Scientist: How does a small binder cover exposed hydrophobic side chains while accommodating the charged and polar groups around them? That is the problem at this site on a DUF4314 domain-containing protein from the Terrabacteria group, and the starting point is a 74-residue minibinder.

Target sequence: MGKNNGLPNMASVEARRSRYAKGTRVELVSMSDPYTTLKPGDRGMVSFVDDTGTVFADWDNGSTLGAVYGEDEIRLLSKAEVIKEQCRKVASTGKSNMFDVNAVFKIALEMGYGELADFMMKNTKAYGALILTGELGDSDIIEL

Starting binder: SSIIRKFAEFPVADPGERDKYLETDPELRAAHDELAAALEDPETSDEKLRELINKLGIAAVNGEYIGFGNLVNQ

This is the structural model for those sequences.
């Protein structure tokens, strides 16, 4: 008789906790509950993973609903997607010209956008390409 | 004006809007083209890239394209 008969074993739950660490950005792919206010494409920030492997998130629309493994589907945002999201947020403040690299970096720190800030410290070329073309892929990013 | 074109959308936004500004402003176009060439040149230093990025930003301000980075809810 397995300790995990009908339930995720401890190793599987811990693997999900590592994958969906607190503070990680996620996107809803599908949700089986037809009465949720969440829609595919909605994004949130992981709060925690419980003992059943359910991923709870603080969704940007205010929901705190958990995504049940095997019933609901979420995905991690890629590093490039997180950086682009934070870059758009900085731009939407209207506080600076996005070509003013030093100002954008300071605003990113002020807003708690550590991924964008870390990216900008070592990735001047990729930042220039991002603001010029709108394109950024994970392969363009020097590790921070 | 409170209506300013989003600057973050410049990286992911409508290239046609950017192209309109580039067609009508030689200073902006020159700064843009210099940066674009530098991005393709593997010998360009990070210091030079920062200089060219800032130069393009200055050209955008001089042409009153403030919306490149100052759009708020527009």
């Amino acid at each position: 008789m397995g300790k995990n008969n009908g339930l995720p074993n401890m190793a599987s739950v811990e693997a999900r906790r590592s994958r969906y660490a607190k503070g990680t950005r996620v996107e809803l792919v599908s949700m089986s509950d037809p009465y949720t206010t969440l829609k595919p494409g909605d994004r949130g920030m992981v709060s925690f993973v419980d003992d059943t492997g359910t991923v709870f998130a603080d969704w940007d629309n205010g929901s705190t609903l958990g995504a049940v493994y095997g019933e609901d589907e979420i995905r991690l945002l890629s590093k490039a997607e997180v950086i682009k999201e934070q870059c758009r947020k900085v731009a939407s403040t209207g506080k600076s010209n996005m070509f003013d690299v030093n100002a954008v970096f300071k605003i990113a720190l002020e807003m708690g956008y550590g991924e964008l800030a870390d990216f900008m410290m070592k990735n001047t070329k990729a930042y220039g390409a991002l603001i010029l073309t709108g394109e950024l892929g994970d392969s363009d990013i020097i590790e921070l | 004006s409170s209506i300013i074109r989003k600057f973050a959308e410049f990286p992911v936004a409508d290239p046609g809007e950017r192209d309109k500004y580039l067609e009508t402003d030689p200073e902006l176009r020159a700064a843009h083209d210099e940066l674009a060439a530098a991005l393709e040149d593997p010998e360009t230093s990070d210091e030079k890239l920062r200089e060219l990025i800032n130069k393009l930003g200055i050209a955008a301000v001089n042409g009153e394209y403030i919306g490149f980075g100052n759009l708020v809810n527009q």

Colleague: The structures are modeled, so every effect on binding is a prediction rather than a measurement. At the start, binder helix 3 lies against target Lys125, Gly128 and Leu132, while helix 4 meets target Asn97, Phe99, Val101 and Thr124. Each variant mutates the template, meaning the best binder so far, and is compared with it.

Scientist: What do R50E and N54D do in helix 4?

Colleague: The calculation strongly disfavors them. Binder Arg50 hydrogen-bonds to target Thr124, and Asn54 grazes target Phe99, Asp100 and Val101, but the variant cannot be placed reliably. Losing that bond could be responsible, as could putting a carboxylate near the target's aspartate.

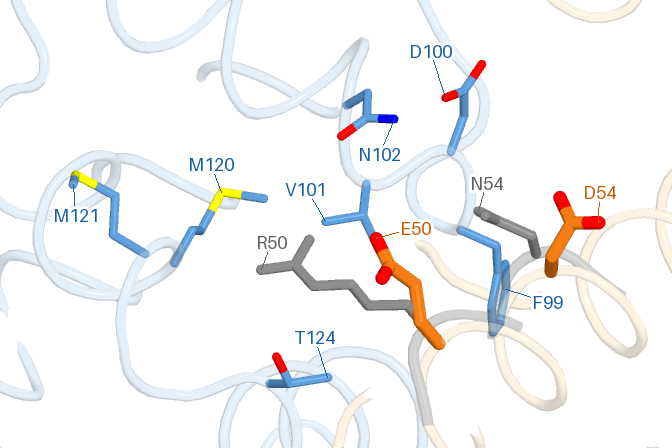
R50E and N54D near target Phe99, Asp100 and Thr124, with old side chains gray, new ones orange and target residues blue. Here and below, any dashes link polar atoms that lie close in one sampled model; only those that persist from model to model count as bonds in the text.

Scientist: And F10N, in the loop after helix 1?

Colleague: It comes out ahead in the prediction and becomes the template. Phe10 only brushes target Ile131 and Gly134; Asn10 has no lasting contact, and the binder shifts position. A small polar residue may suit a loop where the ring finds little to cover.

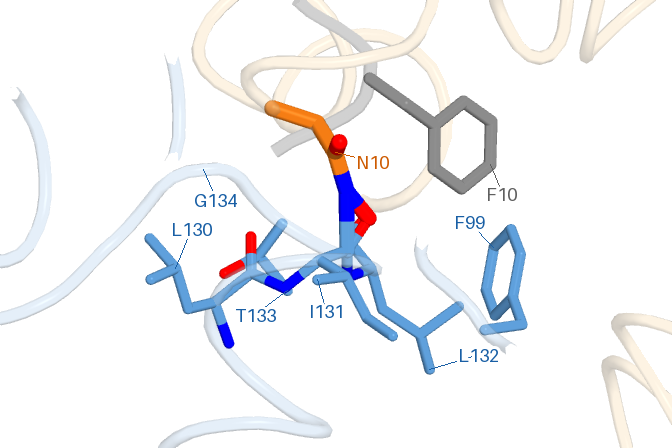
F10N with target Ile131, Leu132 and Gly134.

Scientist: How does N54W fare in helix 4?

Colleague: It is predicted to destabilize the complex greatly. Asn54 lightly touches target Phe99, whereas tryptophan leaves no dependable arrangement. There may be no room for an indole, even with an aromatic partner nearby.

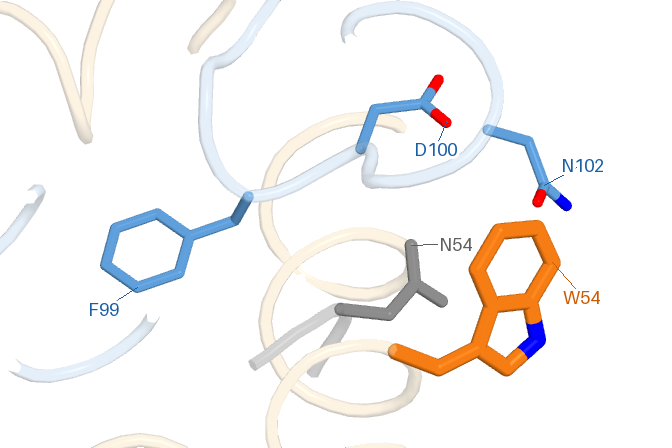
N54W beside target Phe99, Asp100 and Asn102.

Scientist: What about the loop mutations N10F and L71M?

Colleague: They come out behind in the prediction. Neither old residue holds a contact, while Phe10 skims target Arg88 and Met71 rests against target Met98, Leu130 and Ile131. That added packing doesn't explain the loss. Undoing F10N is a plausible cause, although methionine's own effect is unresolved.

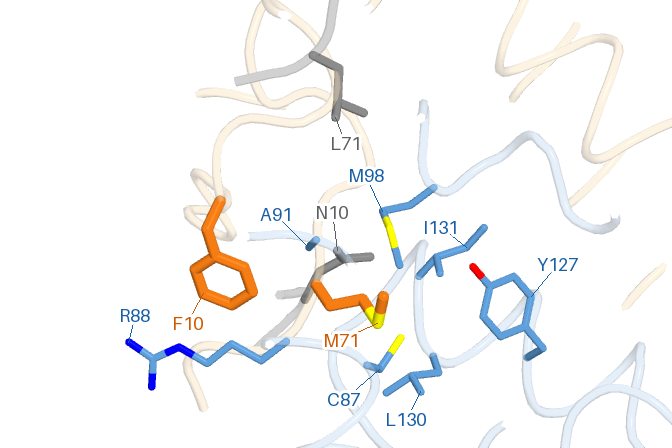
L71M and N10F near target Arg88, Met98 and Ile131, with the old binder overlaid on the new pose.

Scientist: Take F7Y in helix 1, with L56E and G57Q in helix 4.

Colleague: That set is heavily disfavored by the calculation. Leu56 lies against target Phe99 and the Gly57 backbone hydrogen-bonds to target Asn97; after mutation, the binder's placement is uncertain. A charge against the aromatic ring or crowding at the glycine could be costly. Phe7 has no regular contact, but its mutation may also contribute.

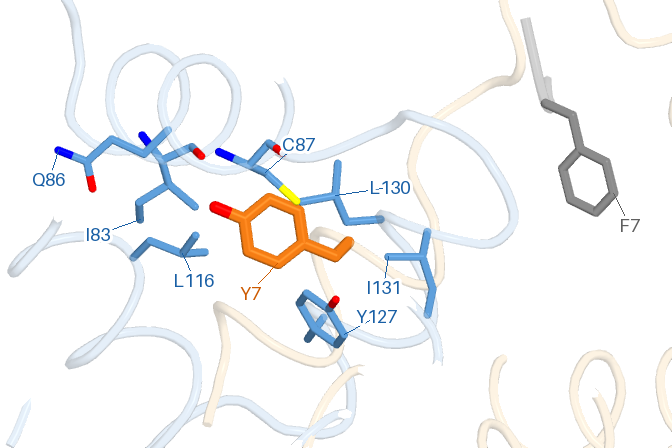
F7Y overlaid on the earlier pose, with target Cys87, Tyr127 and Leu130.

Scientist: What follows from R18W in helix 2 and D46Y in helix 4?

Colleague: The prediction puts them far behind. Arg18 just reaches target Leu132 and Asp46 sits against target Thr124, while the variant has no convincing bound position. One or both aromatic replacements may fit poorly where charged side chains can remain partly in water.

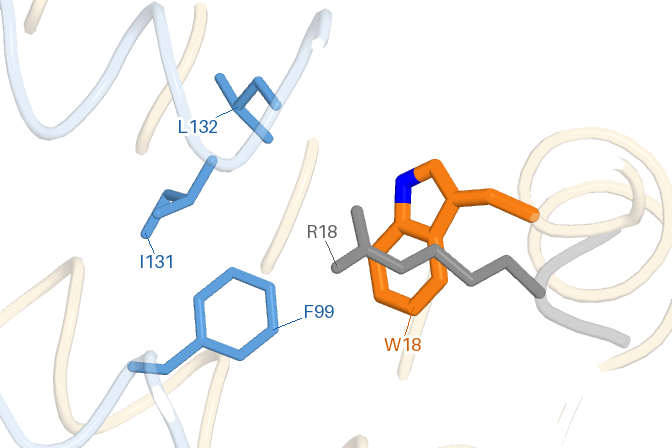
R18W with target Phe99, Ile131 and Leu132.

Scientist: And P11I, in the loop before helix 2?

Colleague: A large destabilization of the complex is predicted. Pro11 leans on target Arg88, and with isoleucine no trustworthy pose emerges. Both residues are nonpolar, so proline's restriction of the backbone may be what matters. The template still carries only F10N.

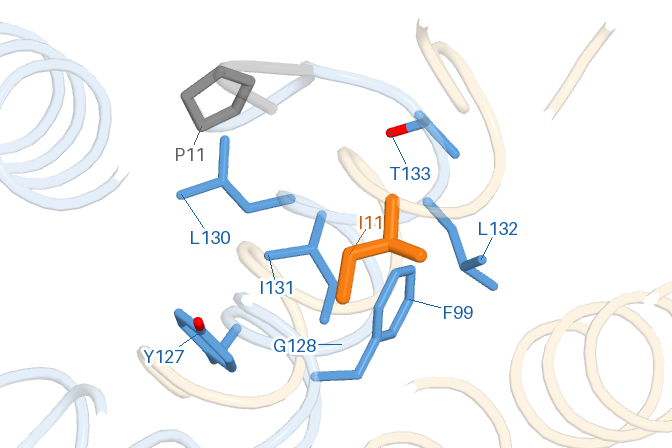
P11I superposed on the earlier pose, with target Phe99, Ile131 and Leu132.

Scientist: What happens with I53M in helix 4 and G69W in the C-terminal loop?

Colleague: The pair is favored by the calculation, and both carry forward. Met53 keeps isoleucine's contacts with target Phe99, Val101 and Gly128. Where Gly69 has no steady partner, Trp69 covers target Asn97, Met98, Phe99 and Ile131, and binder Leu71 also reaches that isoleucine. Spreading an indole over this largely hydrophobic surface is a likely benefit, but the flexible methionine could help too.

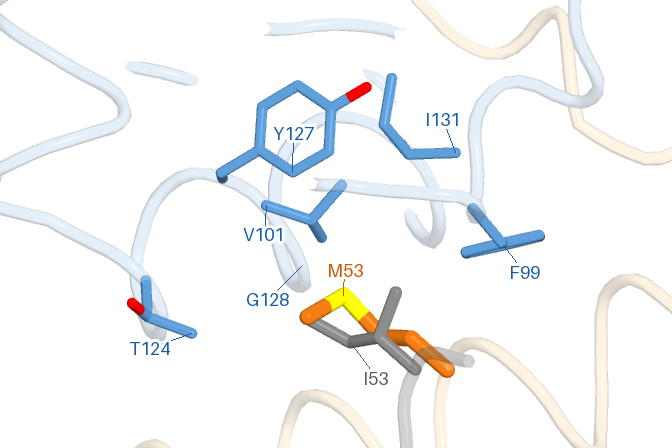
I53M among target Phe99, Val101 and Gly128.

Scientist: How about I4P and N73I in the terminal loops, plus P15K in helix 2?

Colleague: Together they are predicted to stabilize the complex, and all enter the template. Pro4 gives up Ile4's contact with target Gly94, and position 15 has no persistent contact either way. Ile73 trades asparagine's hydrogen bond to target Glu135 for packing against target Arg88 and Ala91, while binder Leu71 leaves target Ile131. These exchanges don't reveal which mutation helps.

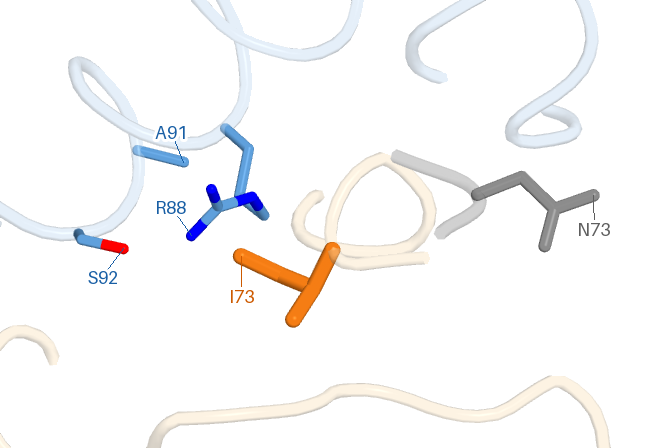
N73I by target Arg88, Ala91 and Ser92, with the old binder overlaid on the new pose.

Scientist: What of G16A in helix 2 and Q74N at the C terminus?

Colleague: The calculation disfavors this variant. Gln74 grazes target Arg88, whereas Asn74 hydrogen-bonds with target Lys84, Arg88, Gly134 and Glu135, largely through its backbone. Meanwhile binder Val72 loses target Cys87 and Leu130, and neither residue at 16 engages the target. New hydrogen bonds must repay the cost of displacing water, so they need not bring a gain.

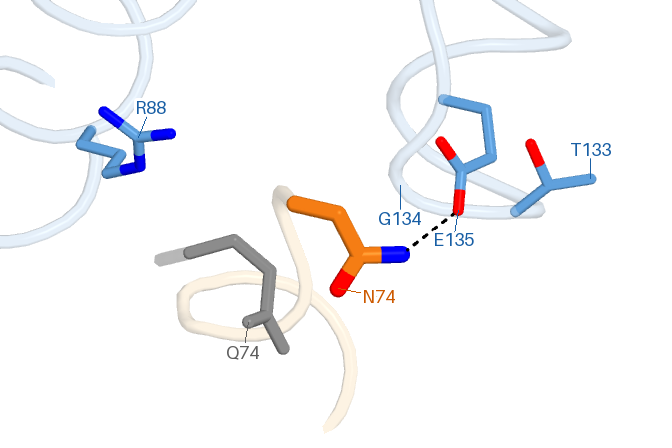
Q74N with target Arg88, Gly134 and Glu135.

Scientist: What does the reversal I73N do alone?

Colleague: The prediction is essentially unchanged, and Ile73 stays. Its packing against target Arg88 and Ala91 fades to light contact with those residues and Ser92. This suggests that the earlier gain owes more to I4P, P15K or both.

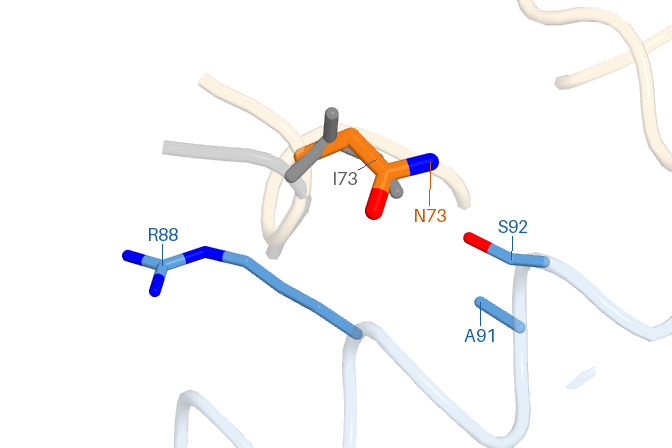
I73N beside target Arg88, Ala91 and Ser92.

Scientist: And Q74N paired with D14S, just before helix 2?

Colleague: They come out level in the prediction, so the template stands. Position 14 forms no regular contact before or after. Asn74 bonds to target Lys84, Gly134 and Glu135, and binder Val72 again loses its packing. The tail may be making an even trade, which would implicate G16A in the earlier loss, unless D14S compensates here.

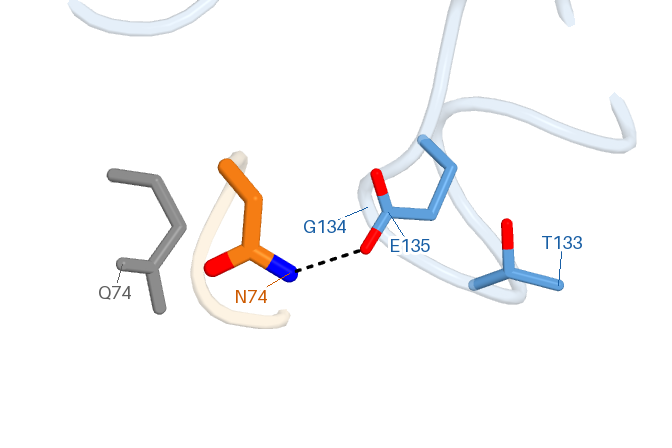
Q74N near target Thr133, Gly134 and Glu135.

Scientist: What is the effect of A8P in helix 1?

Colleague: It is predicted to destabilize the complex. Ala8's faint contact with target Gly94 disappears, and binder Val72 moves from target Cys87 to Thr133 as binder Ile73 reaches the cysteine. Proline lacks the amide hydrogen used in helical bonding, so it may distort this segment.

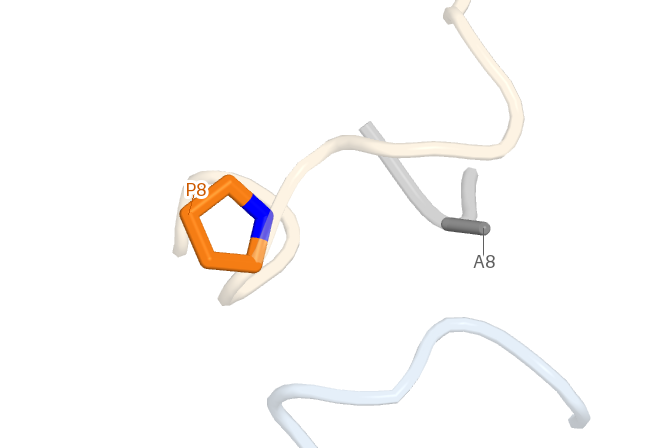
A8P with the old binder overlaid on the new pose and no target residue close enough to draw.

Scientist: Consider I3V and L71K in the terminal loops, with R18Y in helix 2.

Colleague: This variant comes out far behind in the prediction. Val3 preserves the contact with target Lys95. Tyr18, however, only skims target Leu132, losing arginine's packing and its hydrogen bond to that residue's backbone. Lys71 drops leucine's contact with target Thr133, and binder Trp69 changes partners. The losses at 18 and 71 are plausible causes, though neither is isolated.

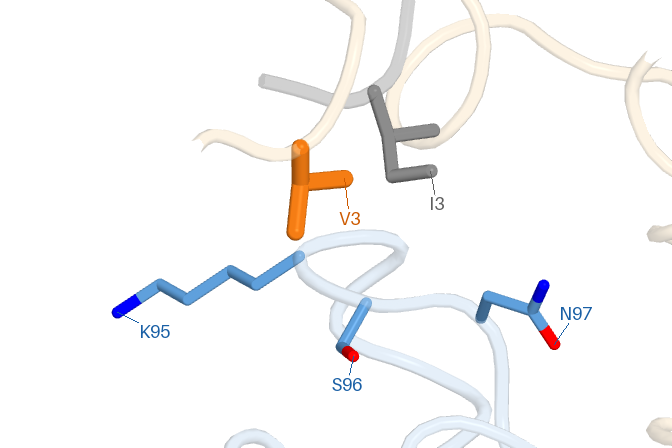
I3V near target Lys95, Ser96 and Asn97, with the old binder superposed on the new pose.

Scientist: How does G57S do in helix 4?

Colleague: It is disfavored by the calculation. Gly57 now lightly touches target Asn97 and Phe99; serine hydrogen-bonds to the former and presses against target Phe99 and Asp100. The binder shifts, its Leu39 losing target Ala129 and its Val72 losing target Cys87 and Leu130. Even a small side chain may act as a wedge here.

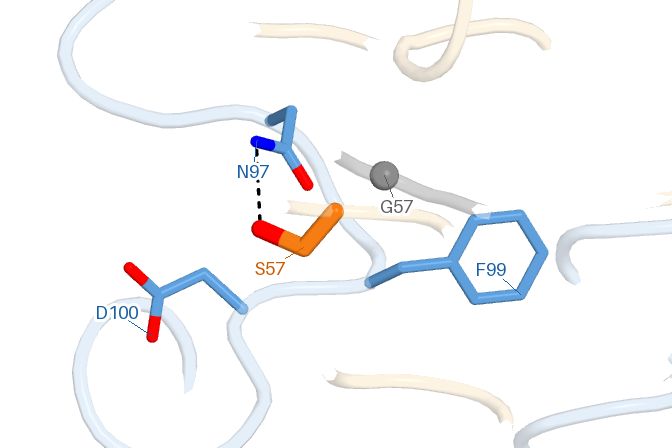
G57S with target Asn97, Phe99 and Asp100.

Scientist: What about A8P and E9P in helix 1, together with Q74N?

Colleague: The prediction places them behind the template. Position 8 still brushes target Gly94, Pro9 newly grazes target Ser92, and Asn74 bonds backbone to backbone with target Gly134. Binder Phe68 loses target Phe99, and binder Trp69 loses target Asn97 and Met98. A8P is disfavored alone, so helix disruption could again be responsible.

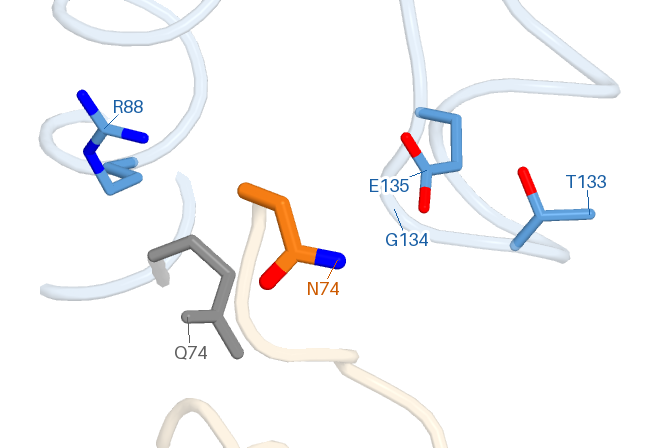
Q74N alongside target Arg88, Thr133 and Gly134.

Scientist: And A36M in helix 3 with F68L in the C-terminal loop?

Colleague: They are predicted to destabilize the complex. Met36 settles against target Leu132, which alanine hardly reaches, but Leu68 loses phenylalanine's contact with target Phe99. Binder Trp69 also leaves target Asn97 and Met98. The Phe68 ring may help position this loop, though methionine could share the blame.

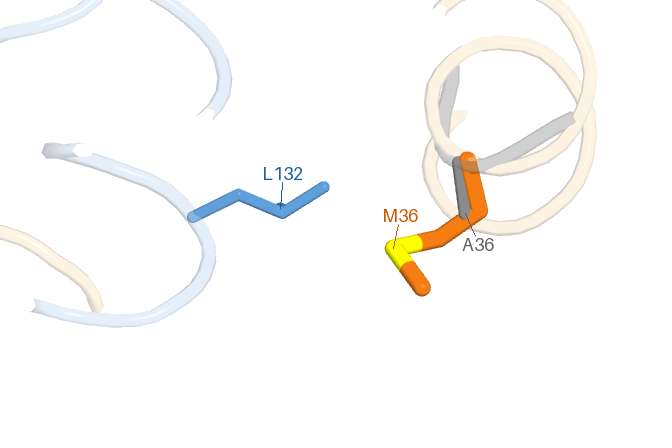
A36M beside target Leu132.

Scientist: What do I3Q and V72W do in the terminal loops?

Colleague: The calculation disfavors the pair. Gln3 loses isoleucine's contact with target Lys95. Trp72 lies on target Leu132, Thr133 and Gly134 instead of valine's partners, Cys87 and Leu130, and binder Leu35 parts from target Phe99. The indole may be too large for valine's place, and glutamine may suit lysine's aliphatic stem less well.

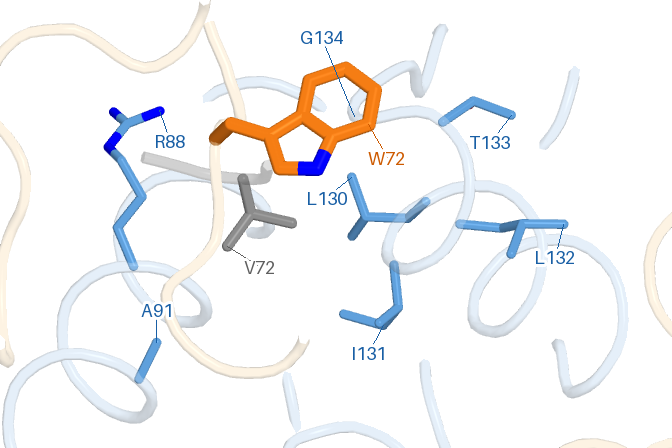
V72W with target Leu130, Leu132, Thr133 and Gly134.

Scientist: Which design is best overall?

Colleague: The template carrying I4P, F10N, P15K, I53M, G69W and N73I. It comes out far ahead of the start in the prediction, with a confidently modeled interface.

Final binder: SSIPRKFAENPVADKGERDKYLETDPELRAAHDELAAALEDPETSDEKLRELMNKLGIAAVNGEYIGFWNLVIQ

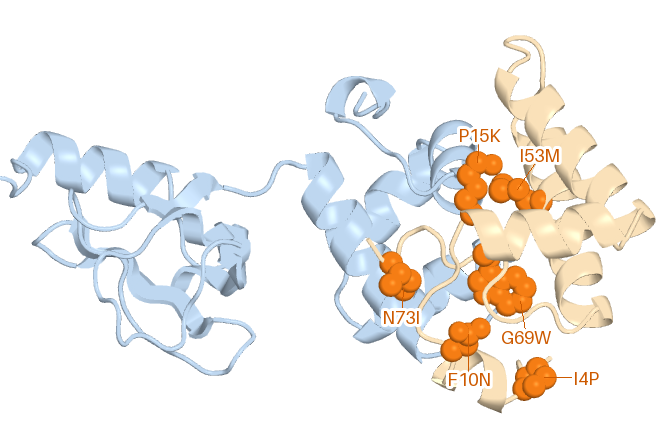
The final complex, with the target pale blue, the binder pale orange and side chains that differ from the start as orange spheres.

Scientist: So what does this target want from a binder?

Colleague: The predictions favor hydrophobic cover for target Phe99, supplied by binder Leu35, Met53, Leu56 and the aromatic Phe68 and Trp69. Target Leu132 takes binder His32, Leu35 and Leu39. Long hydrogen-bond donors complement that packing, with binder Arg18 reaching the target Leu132 backbone and binder Arg50 reaching target Thr124. Aliphatic residues at binder positions 3, 71 and 72 extend the interface, while 73 accepts isoleucine or asparagine.

Single mutations support keeping binder Ala8, Asn10, Pro11, Asn54 and Gly57, and avoiding proline at 8, a bulky ring at 54 or even serine at 57. Combined mutations argue, less directly, against acids at 50, 54 and 56 and aromatics at 18. Extra contacts bring no predicted gain in the variants where Val72 loses its packing against target Cys87 and Leu130.